Designing a minibinder for Immunity protein 50

An aspartate flanked by a leucine and a second aspartate marks a loop of Immunity protein 50 from Bacillus, the target here. Beside it runs a strand available for backbone pairing, while another loop offers a cysteine, an isoleucine and two glutamates.

Target sequence: MRYEALVKEIDSCIEEEIVVKIKDIELTGFANIFPYEIKIGGIYPVELSLWFLDDFAIDIQDSQEKQITKLGEGFKYEFKGLLTSDGMFDIGIRIEDEILEDYEYLYGKYIKLIVDRINIEFL

The starting binder, 90 residues long, met this surface with three helices and a strand: NDEIYRIERGYYMARLNRVTSIDEKLKRLAKRIALGEYDIETYRARRANRGEADPDSIYVRNPRSDERLRAKELLLADFKAIYEELLAQQ

In silico complex, binder last:
């Protein structure tokens, strides 16, 4: 899925650390490759992916909550949202990731994920 | 084989080598070292508590976990070694 991302910050020490705004949501993500010049204040097309260092858990939630919580100083996030009937994870923005394709029996449920980082791919 | 490590190391070294100031290289390496130590520490803590998983949770295996951890460990060691070498040049 393609997003229009406003680049808010580029870290001076860890150049892969980028703060983007998509609609009303700010995310700190990891961008490994810059295929062209990226400027603060620029708007660029991106794809997002979930990145996990280790095995992880999907927790079914009783509450119908969409929430983004940054965990600590790094890239980790707690995401709460709807796993939609078309296999996207809606946390306030709709995230498409192939890792969600195997969990069709969870479609229509609110879930929680702890994600180690969001990868940002500039298109 | 360590493909993840080799690719990421190439990117990090290319970026670091474009920096001419030893003080600026040290500043950037210090932040990468701190982030790497945090990531490995939290990974190890999570593994130590794995047996206490909520039985209502759906557990998902990450087939890249071992290679990703090894890449982080190798990169952390490289950053520390370069940091110490640069300190010795001051």
């Amino acid at each position: 899925m393609r997003y229009e991302a406003l680049v808010k910050e580029i870290d001076s020490c860890i150049e892969e650390e980028i703060v983007v705004k998509i609609k009303d949501i700010e995310l700190t993500g990891f961008a490994n490759i810059f295929p062209y010049e990226i400027k603060i204040g620029g708007i660029y097309p991106v794809e997002l992916s979930l990145w996990f260092l280790d095995d992880f858990a999907i927790d079914i939630q009783d509450s119908q909550e969409k929430q983004i919580t940054k965990l600590g100083e790094g890239f980790k996030y707690e995401f709460k949202g709807l796993l939609t009937s078309d296999g996207m994870f809606d946390i306030g923005i709709r995230i498409e990731d192939e890792i969600l394709e195997d969990y069709e029996y969870l479609y229509g449920k609110y879930i929680k994920l702890i994600v180690d980082r969001i990868n940002i791919e500039f298109l | 084989n360590d493909e993840i490590y080799r690719i990421e190391r190439g990117y990090y070294m290319a970026r670091l080598n474009r920096v001419t100031s030893i003080d600026e290289k040290l500043k950037r390496l210090a932040k990468r070292i701190a982030l790497g130590e945090y990531d490995i520490e939290t990974y190890r803590a999570r593994r130590a508590n794995r047996g206490e998983a909520d039985p209502d949770s759906i557990y998902v295996r990450n087939p890249r976990s071992d290679e990703r951890l090894r890449a982080k460990e190798l990169l952390l060691a490289d950053f520390k070694a370069i940091y110490e070498e640069l300190l010795a040049q001051q």

All structures and outcomes described here were predicted by a model, and none was measured experimentally. Substitutions always refer to the binder, and each mutant was made from and compared with the current lead, initially the starting design.

In a word, the prediction for p.Tyr43Phe/p.Arg68Gln was better. In helix 2, Phe43 kept tyrosine's packing against target Leu53 and Asp54 and added Trp51. In helix 3, Gln68 still touched target Trp51 but lost a hydrogen bond to the Phe52 backbone. Shedding a hydroxyl and a charge may have suited this hydrophobic patch, though neither substitution was tested alone. Both were carried forward.

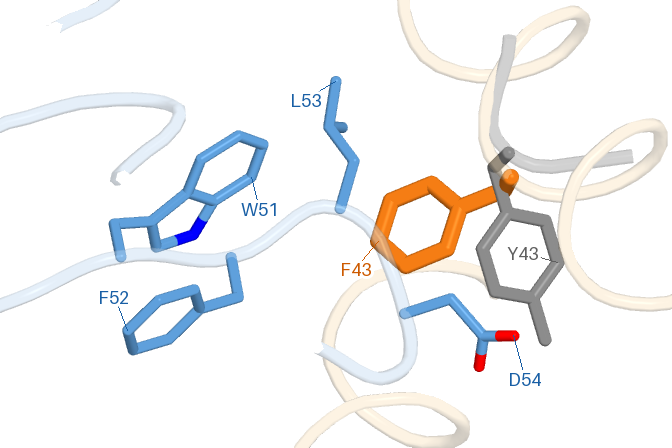
The p.Tyr43Phe site near target Trp51, Leu53 and Asp54, with the old binder laid onto the new pose, the old side chain gray, the new orange and target residues blue. These views use one predicted model apiece and draw its polar contacts as dashes; only those that persist from model to model count as bonds in the text.

The forecast for p.Tyr59Arg/p.Ser65Ala/p.Ile82Val came down to an improvement. On the binder's strand, Arg59 only grazed the target, like the tyrosine before it. In helix 3, Ala65 gave up a hydrogen bond to target Asp54 but stayed against it, and position 82 had no lasting contact either way. These contacts did not explain the gain. All three substitutions joined the current lead.

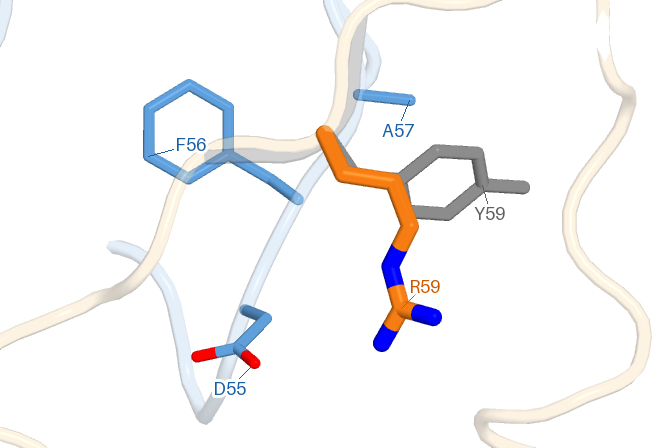
The p.Tyr59Arg site beside target Asp55, Phe56 and Ala57.

On a quick pass, p.Arg28His/p.Arg46Lys seemed to hurt predicted binding badly. In helix 2, His28 exchanged arginine's salt bridge with target Glu15 for hydrogen bonds to the Ser12 and Cys13 backbone. Binder Lys46 preserved the bridge to target Asp116. Histidine is shorter than arginine and mostly uncharged, so the lost ion pair was a plausible cause, though lysine may have contributed.

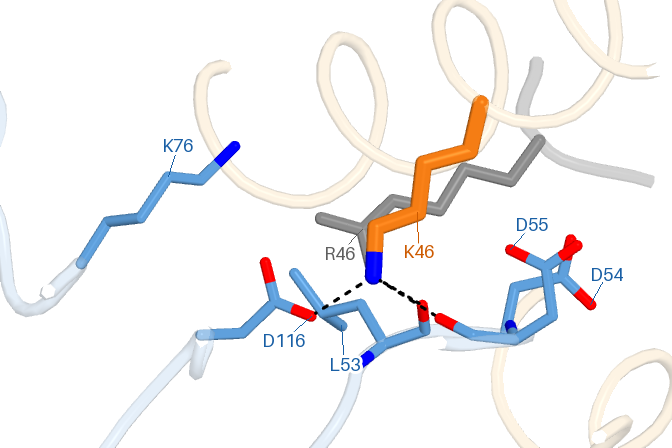
The p.Arg46Lys site among target Leu53, Asp55, Lys76 and Asp116.

The complex bearing p.Lys31Ala/p.Glu73Gln was predicted to be tighter than with the current lead. Ala31 in helix 2 retained lysine's packing against target Cys13 and Ile14, while binder Arg28 and Arg32 gained packing on target Glu15 and Ile14, respectively. Perhaps the smaller side chain let the helix settle, although the change at binder position 73, outside the interface, could also have mattered. Both substitutions were kept.

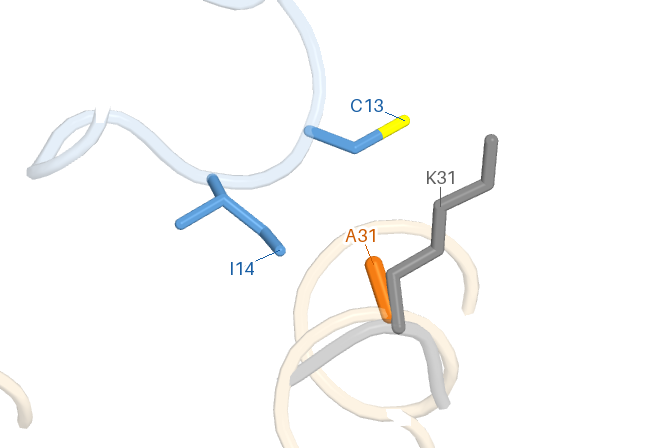
The p.Lys31Ala site against target Cys13 and Ile14.

All told, the p.Arg28Gly/p.Ala31Val mutant was expected to bind far more weakly. Binder Gly28 lost the packing on target Cys13 and Glu15 along with the salt bridge, and binder Val31 held target Ile14 but not Cys13. This again suggested a need for Arg28, though glycine and valine also both suit helices less well than the residues they replaced.

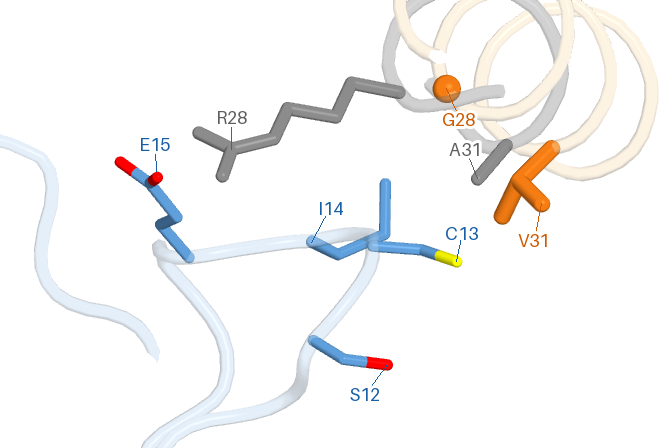
The p.Arg28Gly/p.Ala31Val sites along target Ser12 through Glu15.

One word covered the computed effect of p.Arg32Met/p.Arg59Leu: neutral. Met32 in helix 2 still rested on target Ile14 but could not form arginine's salt bridge with Glu16, which therefore appeared dispensable. Binder Leu59 remained marginal to the interface. The current lead stayed.

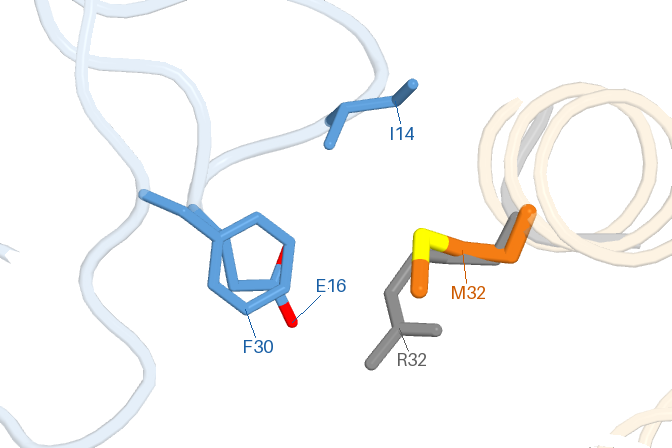
The p.Arg32Met site near target Ile14, Glu16 and Phe30.

In summary, p.Arg46Asn/p.Asn62His was a predicted setback. Binder Asn46 escaped the like charge of target Lys76 but forfeited the bridge to Asp116. In the loop after the binder's strand, His62 kept a hydrogen bond to the target's Phe52 backbone but lost the one to Asp54. Either loss could have been responsible.

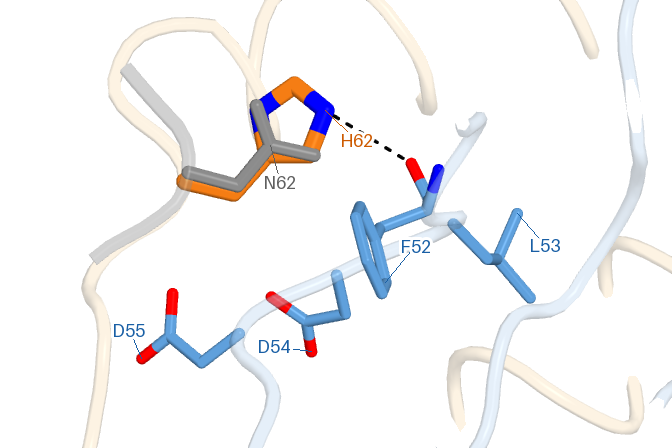
The p.Asn62His site beside target Phe52 through Asp55.

At a glance, p.Arg15Ile/p.Asn62Gln seemed to weaken modelled binding. In helix 1, Ile15 touched target Glu15 and Glu16, but arginine's salt bridges to both were gone, as was its hydrogen bond to the Asn32 backbone. Binder Gln62, one methylene longer than asparagine, also missed the target's Asp54 backbone. Charge at one position and reach at the other may both have counted.

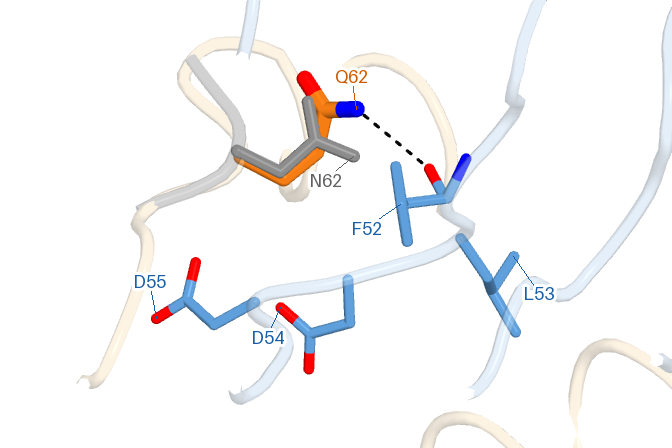
The p.Asn62Gln site beside target Phe52 through Asp55.

With p.Tyr11Ser/p.Gln68Asp, the modelled complex was about as tight as with the current lead. Ser11 in helix 1 traded packing on target Ile33 for a hydrogen bond to the Asn32 backbone. Binder Asp68 stayed against target Trp51 and hydrogen-bonded to it, replacing the bonds glutamine had by then formed to the Phe52 and Leu53 backbone. The exchanges may have balanced, and neither was adopted.

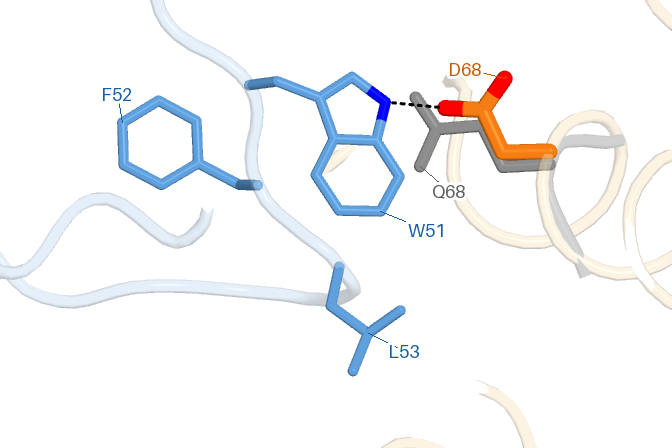
The p.Gln68Asp site near target Trp51, Phe52 and Leu53.

Overall, the p.Glu8Gln/p.Asn62Val mutant was computed to bind more weakly. Gln8 in helix 1 packed against target Asn32, which glutamate had only brushed. Binder Val62 lay against target Phe52, Asp54 and Phe56, but its side chain could donate no hydrogen bonds. Extra packing apparently did not replace asparagine's polar grip.

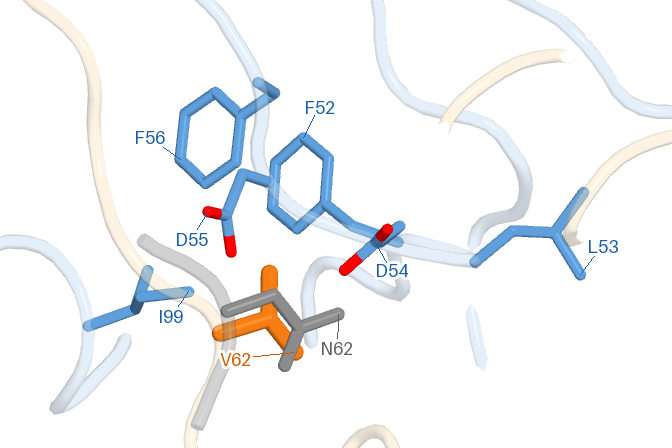
The p.Asn62Val site among target Phe52 through Phe56 and Ile99.

Put in a word, the prediction for p.Glu8Leu/p.Val60Met was worse. Binder Leu8 gained packing on target Asn32, and Met60 on the strand kept valine's backbone bond to target Phe56 and its packing with Phe56, Ile58 and Tyr103. These contacts offered no clear explanation, although losses elsewhere, including binder Ala31 against target Cys13, hinted at a shifted fit.

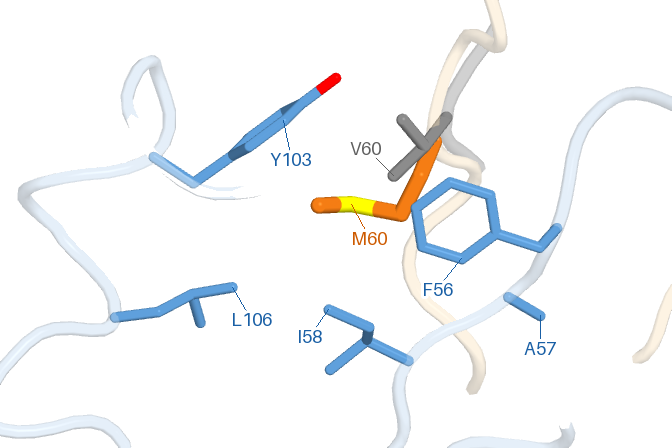
The p.Val60Met site near target Phe56, Ile58, Tyr103 and Leu106.

The computed verdict on p.Glu8Asp/p.Phe43Glu was a setback. Binder Asp8 gained a hydrogen bond to target Asn32. Binder Glu43 still touched target Leu53, but put a negative charge beside Asp54, where the ring had packed. Repulsion between the carboxylates was a likely cost.

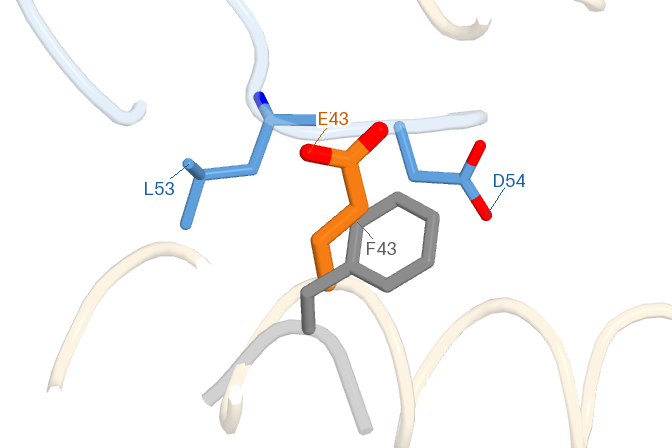
The p.Phe43Glu site beside target Leu53 and Asp54.

On a quick reading, p.Arg28Trp/p.Arg47Tyr seemed to damage predicted binding severely. Binder Trp28 hydrogen-bonded to target Glu15 without pairing its charge, and Tyr47, also in helix 2, lost arginine's salt bridge to target Asp54. Binder Arg15 lost its bridge to target Glu16 too. Aromatic rings appeared to be poor replacements for positive charge facing these acidic loops.

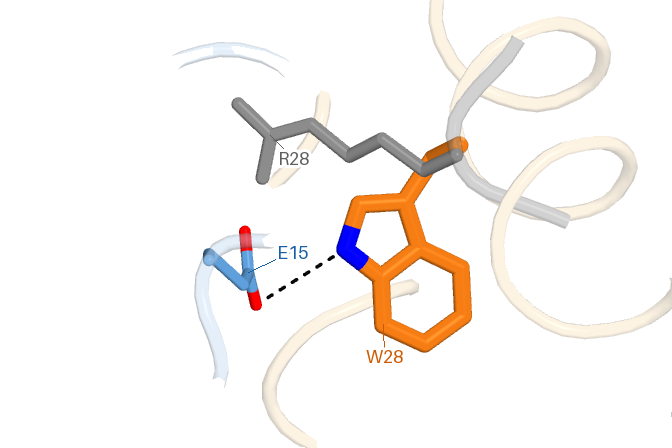
The p.Arg28Trp site near target Glu15, with the old binder laid onto the new pose.

The complex carrying p.Arg32Pro/p.Val60Gln/p.Asn62Gly was expected to be far looser than with the current lead. Binder Pro32 lost hold of target Ile14 and Glu16 and may have distorted helix 2. The binder's polar Gln60 kept target Phe56 but lost Ile58 and Tyr103, and its Gly62 made only a backbone bond to target Asp54. With all three positions disturbed, blame could not be apportioned.

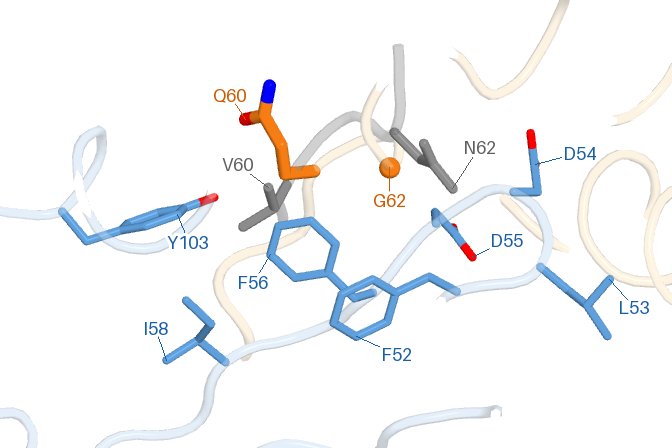
The p.Val60Gln/p.Asn62Gly sites near target Phe52 through Phe56, Ile58 and Tyr103.

On balance, the p.Glu24Leu/p.Arg46Lys mutant was predicted to bind more weakly. In helix 2, Leu24 lost only a glancing contact with target Ser12, while Lys46 kept the bridge to target Asp116 and added hydrogen bonds to the Leu53 and Asp55 backbone. However, binder Gln68 lost its bonds to the target backbone, so local gains may have come at a cost elsewhere.

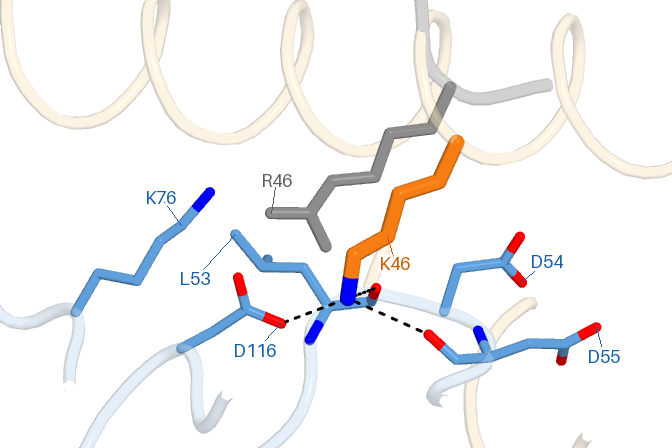
The p.Arg46Lys site near target Leu53, Asp54, Asp55 and Asp116.

The word for p.Ile58Val/p.Arg59Tyr, as modelled, was neutral. Binder Val58 kept its backbone pairing with target Ile58, but packed against Tyr103 instead of Ile58, Ile60, Tyr105 and Leu106. Binder Tyr59 gained packing and a hydrogen bond with target Asp55, possibly compensating. Neither substitution was kept.

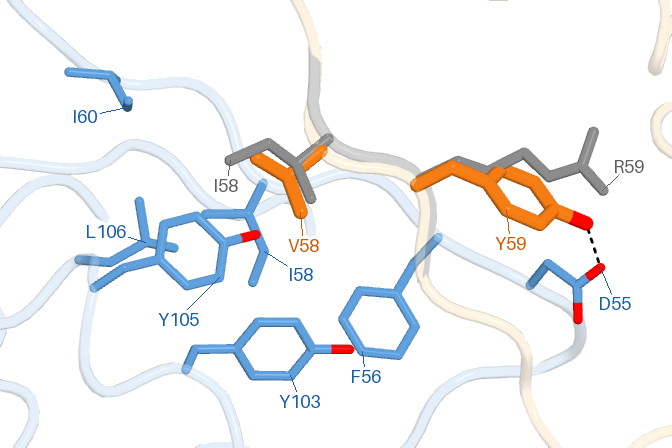
The p.Ile58Val/p.Arg59Tyr sites near target Asp55, Ile58, Ile60, Tyr103, Tyr105 and Leu106.

The best design overall, predicted to be far better than the start, was therefore the fourth mutant, carrying p.Lys31Ala/p.Tyr43Phe/p.Tyr59Arg/p.Ser65Ala/p.Arg68Gln/p.Glu73Gln/p.Ile82Val.

Final sequence: NDEIYRIERGYYMARLNRVTSIDEKLKRLAARIALGEYDIETFRARRANRGEADPDSIRVRNPRADEQLRAKQLLLADFKAVYEELLAQQ

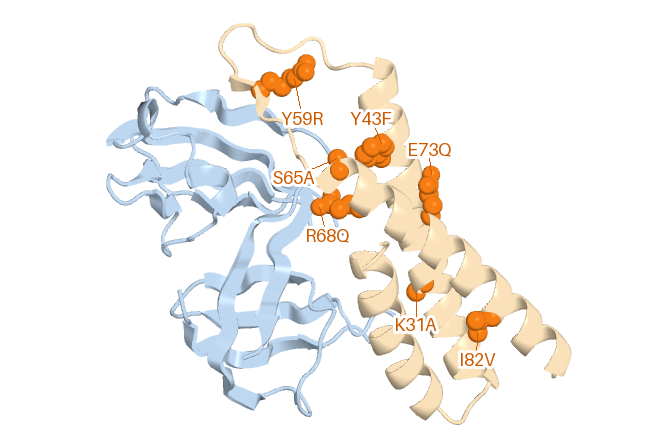
The whole final complex, with the target pale blue, the binder pale orange and side chains that differ from the start as orange spheres.

Because substitutions always came in groups, the preferences at individual positions remained inferences. The predictions favored binder arginines facing target acids: Arg28 at Glu15, Arg15 at Glu15 and Glu16, Arg47 at Asp54, and Arg46 at Asp116. Every mutant lacking Arg28 fared far worse, and even lysine at 46 appeared only in poorer designs. The predictions also favored a small Ala31 against target Cys13 and Ile14, and a nonpolar Phe43 against target Leu53 and Asp54.

Along the binder's strand, they favored backbone pairing with branched hydrophobic residues at 58 and 60, followed by Asn62, the only side chain tried there that hydrogen-bonded to the target backbone at both Phe52 and Asp54. Binder positions 11, 32, 59 and 68 tolerated some variety. The changes to avoid, by these predictions, were removing the key arginines, replacing Asn62, placing an acid beside target Asp54, making residue 60 longer or polar, and putting glycine or proline in helix 2.